The target is a putative mercuric resistance operon regulatory protein from Bacteriovoracales, or possibly one domain of it. Its binding site spans a loop and the neighboring helices, combining charged side chains with a nonpolar patch.

Target sequence: MLVGELSKKLGIPSSTIRYYEKIDLIPKIRDNNGYRNYPEEVVDLLRLVITAKELGFTLAEIKEFSSLIQELGQDRGRIRKKLELKIEDIEAKIKELRQFKKNISKLLTAKCPL

The starting binder was a 119-residue nanobody (VHH): QVQLQESGGGLVQSGGSLRLSCAASRNTSGIYPSGWYRQAPGNQRELVASIGLFDTIKYVDSVKGRFTISRDIAENTVYLQMNSLNPEDTAVYYCKGYAFPDGEVYLYWGKGTQVTVSS

Predicted starting complex, target first:
């Protein structure tokens, strides 16, 4: 998939995709025949990067997620354990957000005793 | 260098089924099998089915409902279940995979397995 097609598919500028490649948020793409052809596997990582950025993860956190996913094939046992720890951290944040939602909801459900 | 290895091809009658397998060695380069392409004589290689990193599945329209791609992560293997085969499915089927050595994406192809569907 050429960068222009990918830009349209994901709704982000081509310059942003090239920037993410440059700063190692996604793997580098080899130029074959003068064209960058983005395989679907890189598109999957790029979707992760976009989603994590929208959710407020830091650049460092996003780089770590992307690197771990890229390394799974090389050392599945160790890398899977690292990803499991990251999932636990995410679950803890979800629990905190649910508690915050519950607290705000109490303000809306405080009804007249009548 | 260990590469992708296809198996399960062969001769089958129209209406029959085959199951293709593609495996990569877990102790080399970190290659992930991810999809199937096919090439009939005189034609270009075309996508048949792919399975993305987060299990996003794609099929070419001509195989939808008949073929199923799946993956066994523990065995680092991708499968193509091919049902209701017809003579137009006759082709060499190639496994495609990828790896990320040194932060670059590399694409890999198997040697291919012949599928022949007799009428």
């Amino acid at each position: 998939m050429l960068v222009g097609e990918l830009s349209k598919k994901l709704g982000i500028p081509s310059s942003t995709i090239r920037y993410y490649e440059k700063i190692d948020l996604i793997p580098k793409i080899r130029d074959n025949n003068g064209y960058r052809n983005y395989p679907e596997e890189v598109v999957d990582l790029l979707r992760l990067v976009i989603t994590a950025k929208e959710l407020g993860f830091t650049l460092a956190e996003i780089k770590e997620f992307s690197s771990l996913i890229q390394e799974l094939g090389q050392d599945r046992g160790r890398i899977r354990k690292k990803l499991e720890l990251k999932i636990e951290d995410i679950e803890a944040k979800i629990k905190e957000l649910r508690q915050f939602k519950k607290n705000i909801s109490k303000l809306l459900t405080a009804k007249c005793p009548l | 260098q260990v590469q992708l290895q296809e198996s399960g091809g062969g001769l089958v009658q129209s209406g029959g089924s085959l199951r293709l397998s593609c495996a990569a060695s877990r102790n080399t380069s970190g290659i992930y099998p991810s999809g199937w392409y096919r090439q009939a004589p005189g034609n270009q290689r075309e996508l048949v089915a792919s399975i993305g990193l987060f299990d996003t599945i794609k099929y070419v329209d001509s195989v939808k409902g008949r073929f199923t791609i799946s993956r066994d992560i523990a065995e680092n293997t991708v499968y193509l279940q091919m049902n209701s085969l017809n003579p137009e499915d006759t082709a060499v089927y190639y496994c495609k995979g990828y790896a990320f050595p040194d932060g670059e994406v590399y694409l890999y192809w198997g040697k291919g397995t012949q599928v022949t569907v007799s009428s």

Numbering runs sequentially along each chain and follows no antibody scheme. All structures were modeled, and every statement about binding is a prediction from those models, with nothing measured.

Initially, the binder's CDR3 lay along target residues Pro27 to Arg30, CDR2 met the helix carrying Asp44 and Leu48, and CDR1 reached Glu41 and Gly73. Each variant was made from, and compared with, the best design so far, called the parent.

## Variant 1: Y106W

Tyr106 in CDR3 lay against the target's Arg30 and hydrogen-bonded to it. Tryptophan here was predicted to be severely damaging. The variant could not be docked with confidence, so its contacts are unknown. The larger ring may have fitted poorly, and it lacked the hydroxyl that can accept a hydrogen bond from arginine.

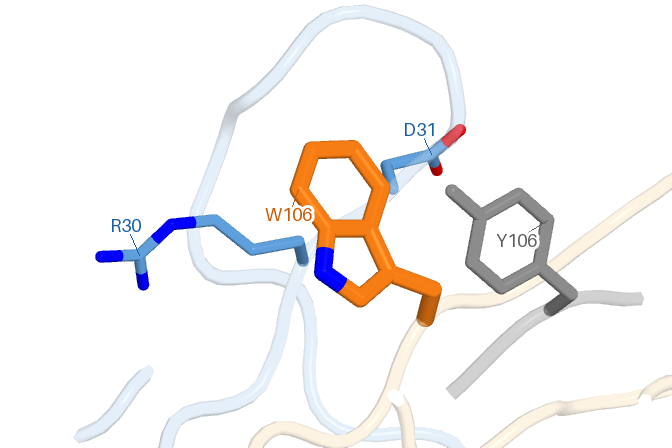
Y106W beside target Arg30 and Asp31, with the old side chain gray, the new one orange and target residues blue, as in all close-ups. Throughout, dashed lines are the polar contacts of just the one model drawn; the discussion ignores those that don't recur across predictions.

## Variant 2: G52N

Gly52 in CDR2 only grazed the target's Asp44. Introducing asparagine gave a large predicted loss, and no reliable complex emerged. Glycine can matter while touching little, because it occupies minimal space and permits unusual backbone angles. Either property could have been needed here.

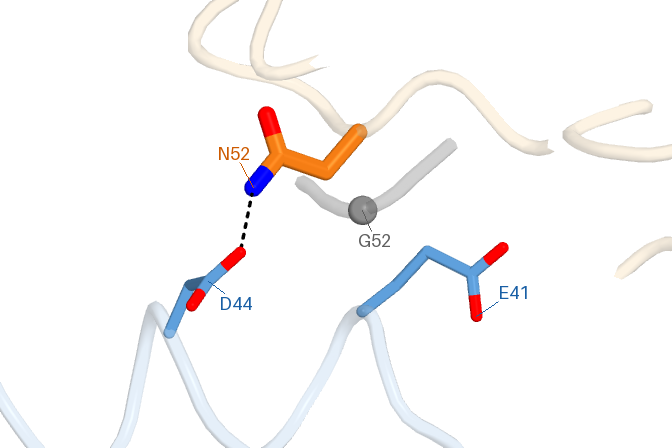
G52N near target Glu41 and Asp44.

## Variant 3: S34K

Ser34 in CDR1 hydrogen-bonded to the target's Glu41. With lysine instead, the nanobody was predicted to bind far more weakly, and its placement became uncertain. Although lysine complements glutamate in charge, it was probably too long for a gap that serine already spanned.

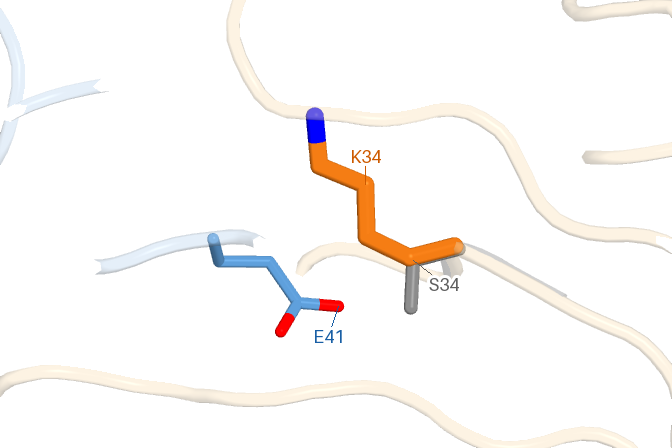
S34K and target Glu41, with the variant superimposed on the parent's pose.

## Variant 4: G30L

The binder's Gly30, in CDR1, made glancing contact with target Gly73 and Gln74. Leucine was predicted to impair binding. With no dependable model of the complex, the cause remained open, though crowding or altered loop shape would be plausible.

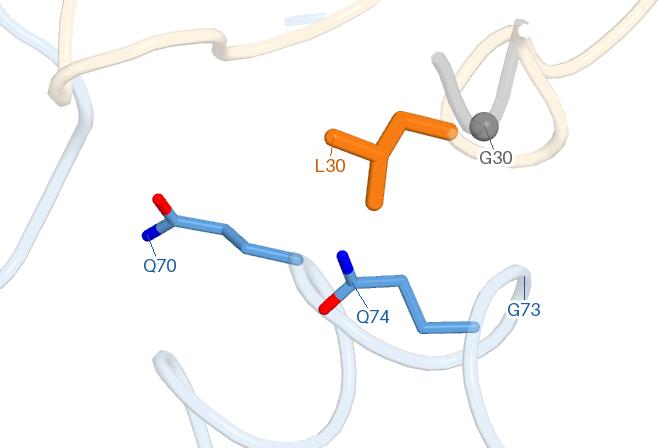
G30L near target Gln70, Gly73 and Gln74.

## Variant 5: Y32F

Tyr32 in CDR1 rested on the target's Gly73 and hydrogen-bonded to its backbone. Removing the hydroxyl was predicted to be neutral. Phe32 lay against target Leu72 and Gly73, while the backbone of binder Ile73 gained a hydrogen bond to target Arg76. The original bond was apparently dispensable, or these contacts compensated for it. The starting design remained the parent.

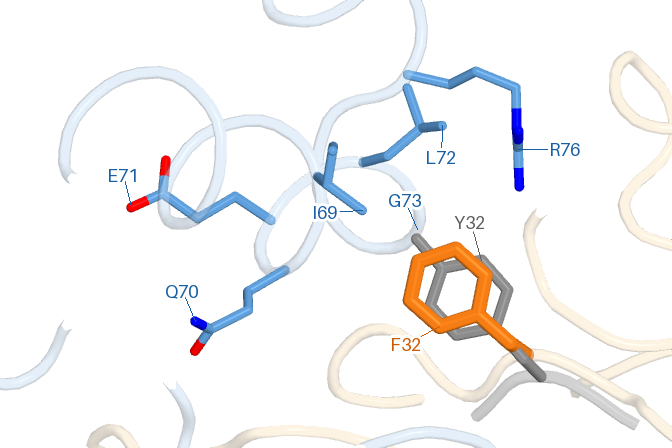
Y32F with target Ile69 through Gly73 and Arg76.

## Variant 6: F100Y/G103N

In CDR3, Phe100 nestled against target Pro27, Leu45 and Gln70, and Gly103 shared a backbone hydrogen bond with target Lys28. Together the changes were predicted to be strongly deleterious, leaving no trustworthy binding mode. A hydroxyl might have been costly in largely nonpolar surroundings, or asparagine might have distorted the loop. The pair did not separate these possibilities.

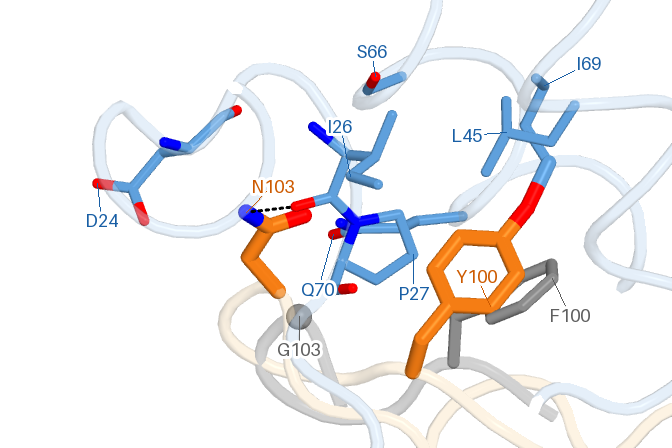
F100Y/G103N among target residues including Pro27, Leu45, Ile69 and Gln70.

## Variant 7: K58Y

Lys58 in CDR2 formed a salt bridge with the target's Glu40 but also sat near the like-charged target Lys9. The tyrosine variant was predicted to bind more weakly and had no well-defined position on the target. A neutral side chain removes both attraction and repulsion, and the outcome suggested that the attraction mattered more.

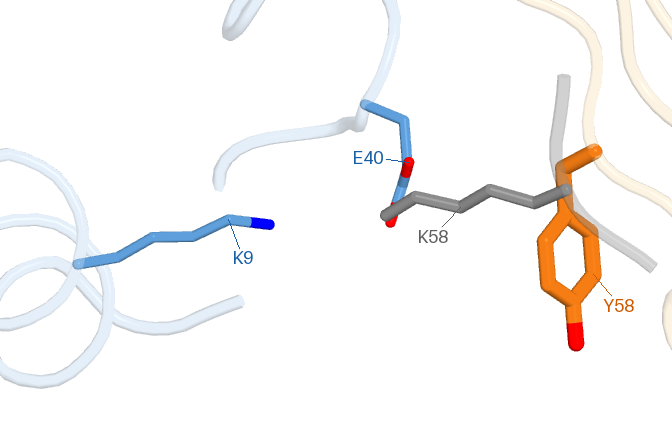
K58Y with target Lys9 and Glu40.

## Variant 8: Y32I

The parent still had Tyr32, touching the target's Gly73 and bonding to its backbone. Isoleucine was predicted to be advantageous, and this variant became the parent.

Ile32 kept the contact with Gly73. Elsewhere, binder Ile73 settled against target Arg76, while binder Leu53 lost touch with target Ile69. Since phenylalanine had been neutral, losing the hydroxyl was an unlikely explanation. Replacing the ring may have let the nanobody seat itself differently.

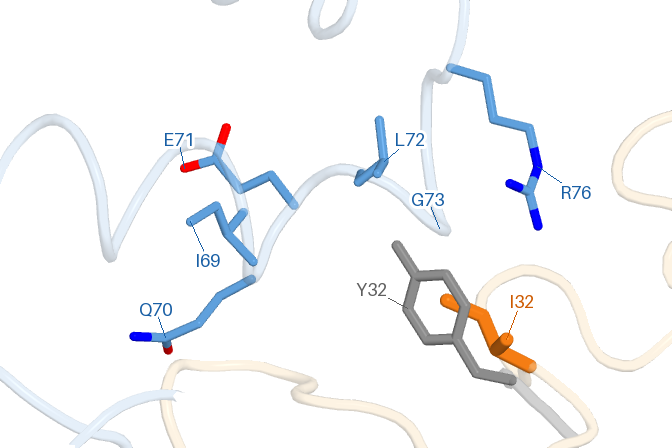
Y32I with target Ile69 through Gly73 and Arg76.

## Variant 9: F54L

Phe54 in CDR2 pressed against target Asp44, Leu48 and Ile69. Leucine brought a predicted loss. It only brushed Asp44 and Leu48 and no longer reached Ile69, and a new backbone hydrogen bond from binder Ile73 to target Arg76 did not make up the difference. Hydrophobicity alone seemed insufficient, as the patch probably needed the ring's breadth and reach.

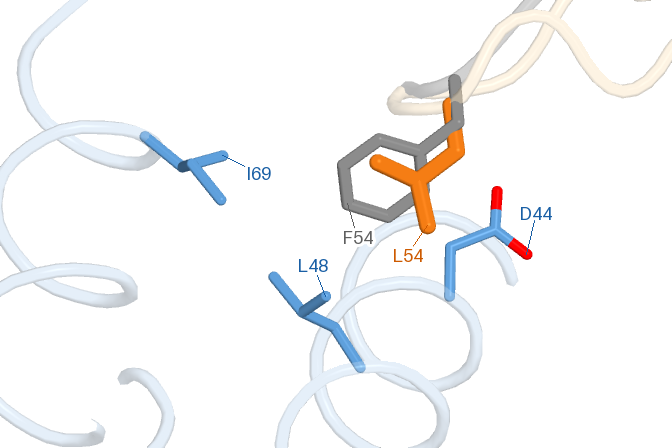
F54L facing target Asp44, Leu48 and Ile69.

## Variant 10: G52S

The binder's Gly52, at the fringe of target Asp44, was this time replaced by serine. The change was predicted to be deleterious.

Ser52 itself scarcely touched Asp44, but its neighbor Leu53 lost its backbone hydrogen bond to that residue and its packing against target Asp44 and Leu45. Binder Ile73 gained a backbone hydrogen bond to target Arg76. Taken with the asparagine result, this suggested that even a small side chain here displaces the adjacent part of CDR2.

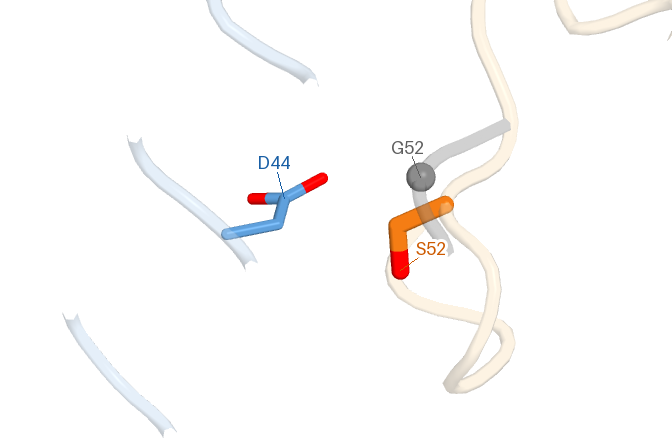
G52S beside target Asp44.

## Variant 11: E104L/Y106R

In CDR3, Glu104 and Tyr106 both leaned on the target's Arg30, with Glu104 also forming a salt bridge. The double change was predicted to be tolerated, with no clear gain, so the parent stayed.

Leu104 spread across target Lys28, Ile29 and Arg30, whereas Arg106 put a positive charge close to Arg30. Broader packing may have offset poorer electrostatics, but neither change was tested alone.

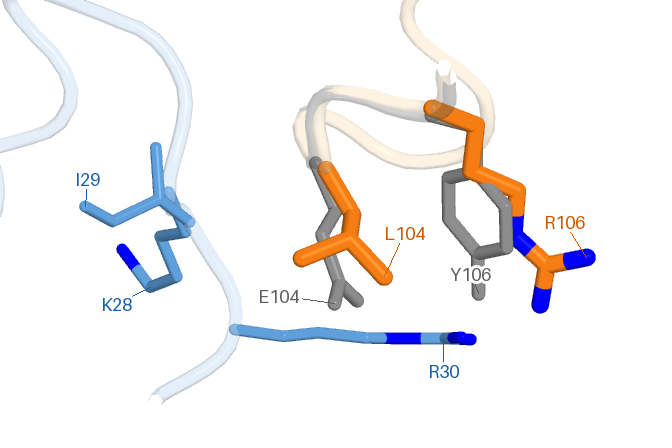
E104L/Y106R along target Lys28, Ile29 and Arg30.

## Variant 12: I32Y/V105M

Ile32 in CDR1 touched the target's Gly73. Val105 in CDR3 fitted among target Ile29, Pro39 and Val42, with its backbone hydrogen-bonded to that of target Lys28. A large loss was predicted for the pair, and no convincing complex was obtained.

Restoring tyrosine presumably surrendered the earlier gain, but Tyr32 had been compatible with the starting complex. That cast suspicion on methionine, which is longer than valine and lacks its beta branch, although its effect was not isolated.

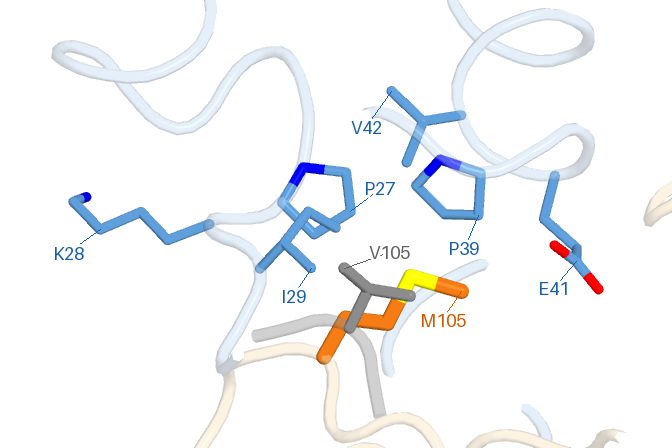
The V105M change among target residues including Lys28, Ile29, Pro39 and Val42.

## Variant 13: L107A

Leu107 in CDR3 rested on the target's Pro39. Shortening it to alanine was predicted to impair binding. Ala107 made no lasting target contact, and the parent's salt bridge between binder Lys96 and target Glu41 disappeared, although binder Leu53 regained target Ile69. Leucine likely both covered the proline and helped hold CDR3 in place.

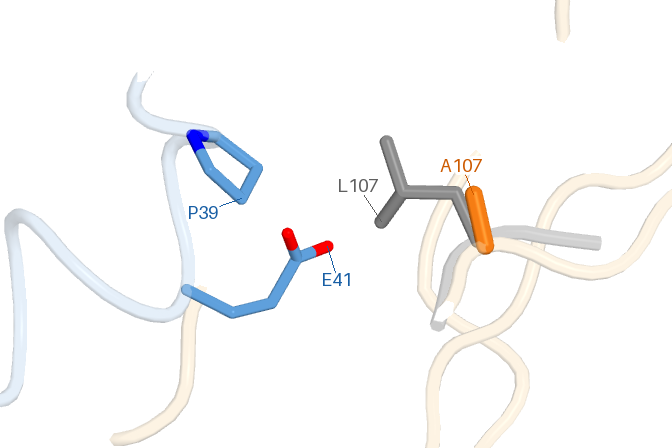
L107A near target Pro39 and Glu41.

## Variant 14: E104Y

Glu104 in CDR3 lay against the target's Arg30 and formed a salt bridge with it. Tyrosine was predicted to improve binding, and the change was carried forward alongside Y32I.

Tyr104 extended over target Lys28, Ile29 and Arg30, and binder Tyr106 recovered its hydrogen bond to Arg30. Lysine and arginine have long hydrocarbon stems on which a ring can rest. This packing, with the restored bond, probably outweighed the lost salt bridge.

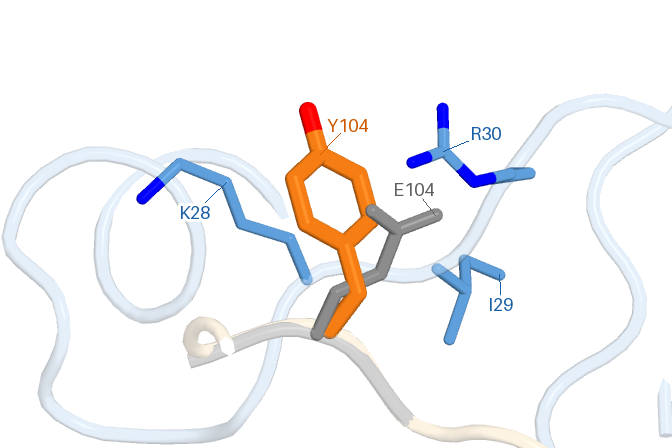
E104Y along target Lys28, Ile29 and Arg30.

## Variant 15: L107Y

The binder's Leu107, in contact with target Pro39, was now enlarged to tyrosine. The resulting nanobody was predicted to bind more weakly.

Tyr107 touched and hydrogen-bonded to target Glu41, and binder Asn76 did likewise with target Arg76. However, binder Lys96 lost its salt bridge to Glu41, and binder Val105 came away from target Ile29 and Pro39. The new bonds seemed to cost more valuable contacts. With both smaller and larger replacements disfavored, leucine appeared well sized.

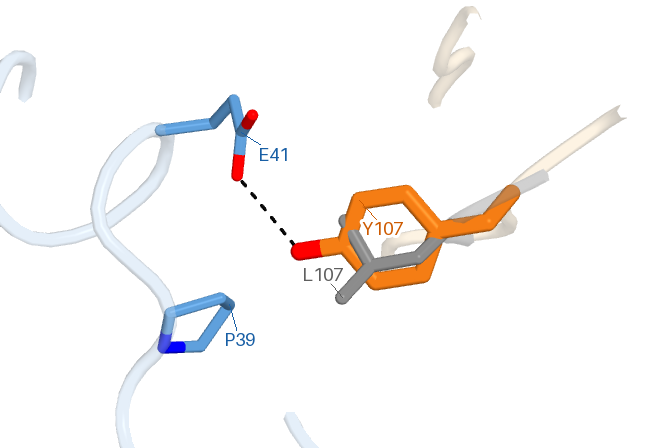
L107Y near target Pro39 and Glu41.

## Variant 16: I32R/Y106E

Ile32 in CDR1 sat on the target's Gly73, and Tyr106 in CDR3 hydrogen-bonded to the target's Arg30. The combination was predicted to be beneficial and became the parent.

Arg32 retained the Gly73 contact and hydrogen-bonded to the backbone of target Ile69 and Gln70. Carbonyls near a helix end are natural partners for arginine. Glu106 lay against Arg30 and formed a salt bridge, supplying the charge pairing given up at position 104, while binder Tyr104 lost contact with target Ile29. Either change, or both, could have produced the gain.

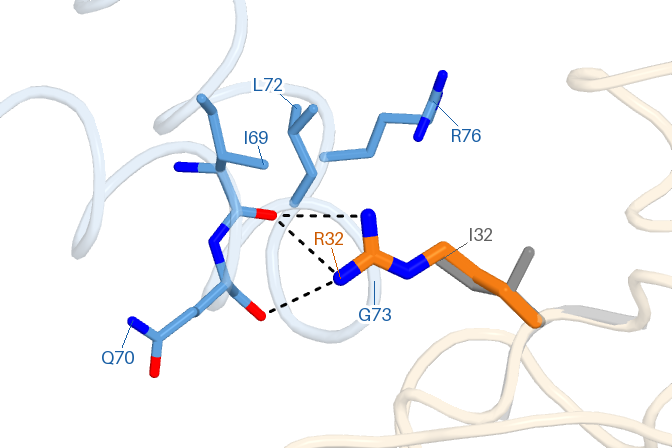
The I32R change with target Ile69, Gln70, Leu72, Gly73 and Arg76.

## Variant 17: F54R

Phe54 in CDR2 still covered target Asp44, Leu48 and Ile69. Arginine was predicted to be highly damaging. It lay against target Arg47 and Leu48, bringing like charges together, and formed no salt bridge with Asp44. Repulsion probably compounded the loss of ring packing already seen with leucine.

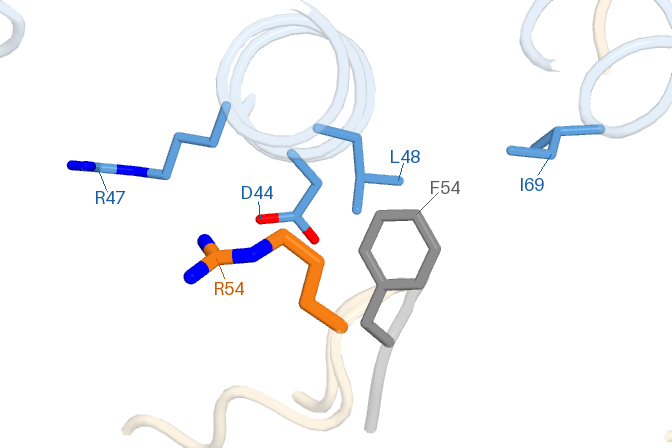
F54R with target Asp44, Arg47, Leu48 and Ile69.

## What the target wants from a binder

The best design was variant 16, which differed from the start by Y32R/E104Y/Y106E. Its interface was modeled with confidence, and it was predicted to bind far more tightly than the starting nanobody.

Final sequence: QVQLQESGGGLVQSGGSLRLSCAASRNTSGIRPSGWYRQAPGNQRELVASIGLFDTIKYVDSVKGRFTISRDIAENTVYLQMNSLNPEDTAVYYCKGYAFPDGYVELYWGKGTQVTVSS

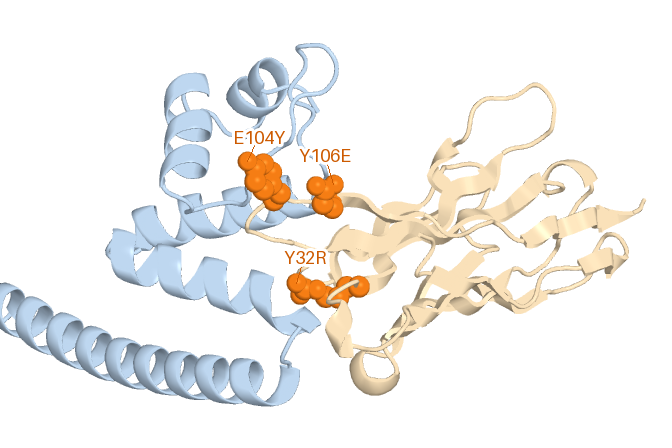
The final complex, with the target pale blue, the binder pale orange and side chains that differ from the start shown as orange spheres.

The predictions favor well-fitted nonpolar side chains at the core: binder Phe54 over target Leu48 and Ile69, and binder Leu107 on target Pro39. Binder Leu53, Phe100 and Val105 completed this packing, though none was varied alone. Around the target's acidic Glu40 and Glu41, they favor keeping binder Lys58 and the short Ser34, with binder Ser50 and Lys96 providing further polar contacts.

Along target Lys28 to Arg30, the favored arrangement combines backbone pairing through binder Gly103 and Val105 with tyrosine at 104. Binder position 32 preferred isoleucine to an aromatic ring, and arginine there did better still when paired with glutamate at 106, opposite target Arg30.

The predictions argue against adding side chains at binder Gly30 or Gly52, lengthening Ser34, resizing Leu107, placing tryptophan at 106, or bringing positive charge near target Arg47. They also discourage trading established packing for an extra hydrogen bond.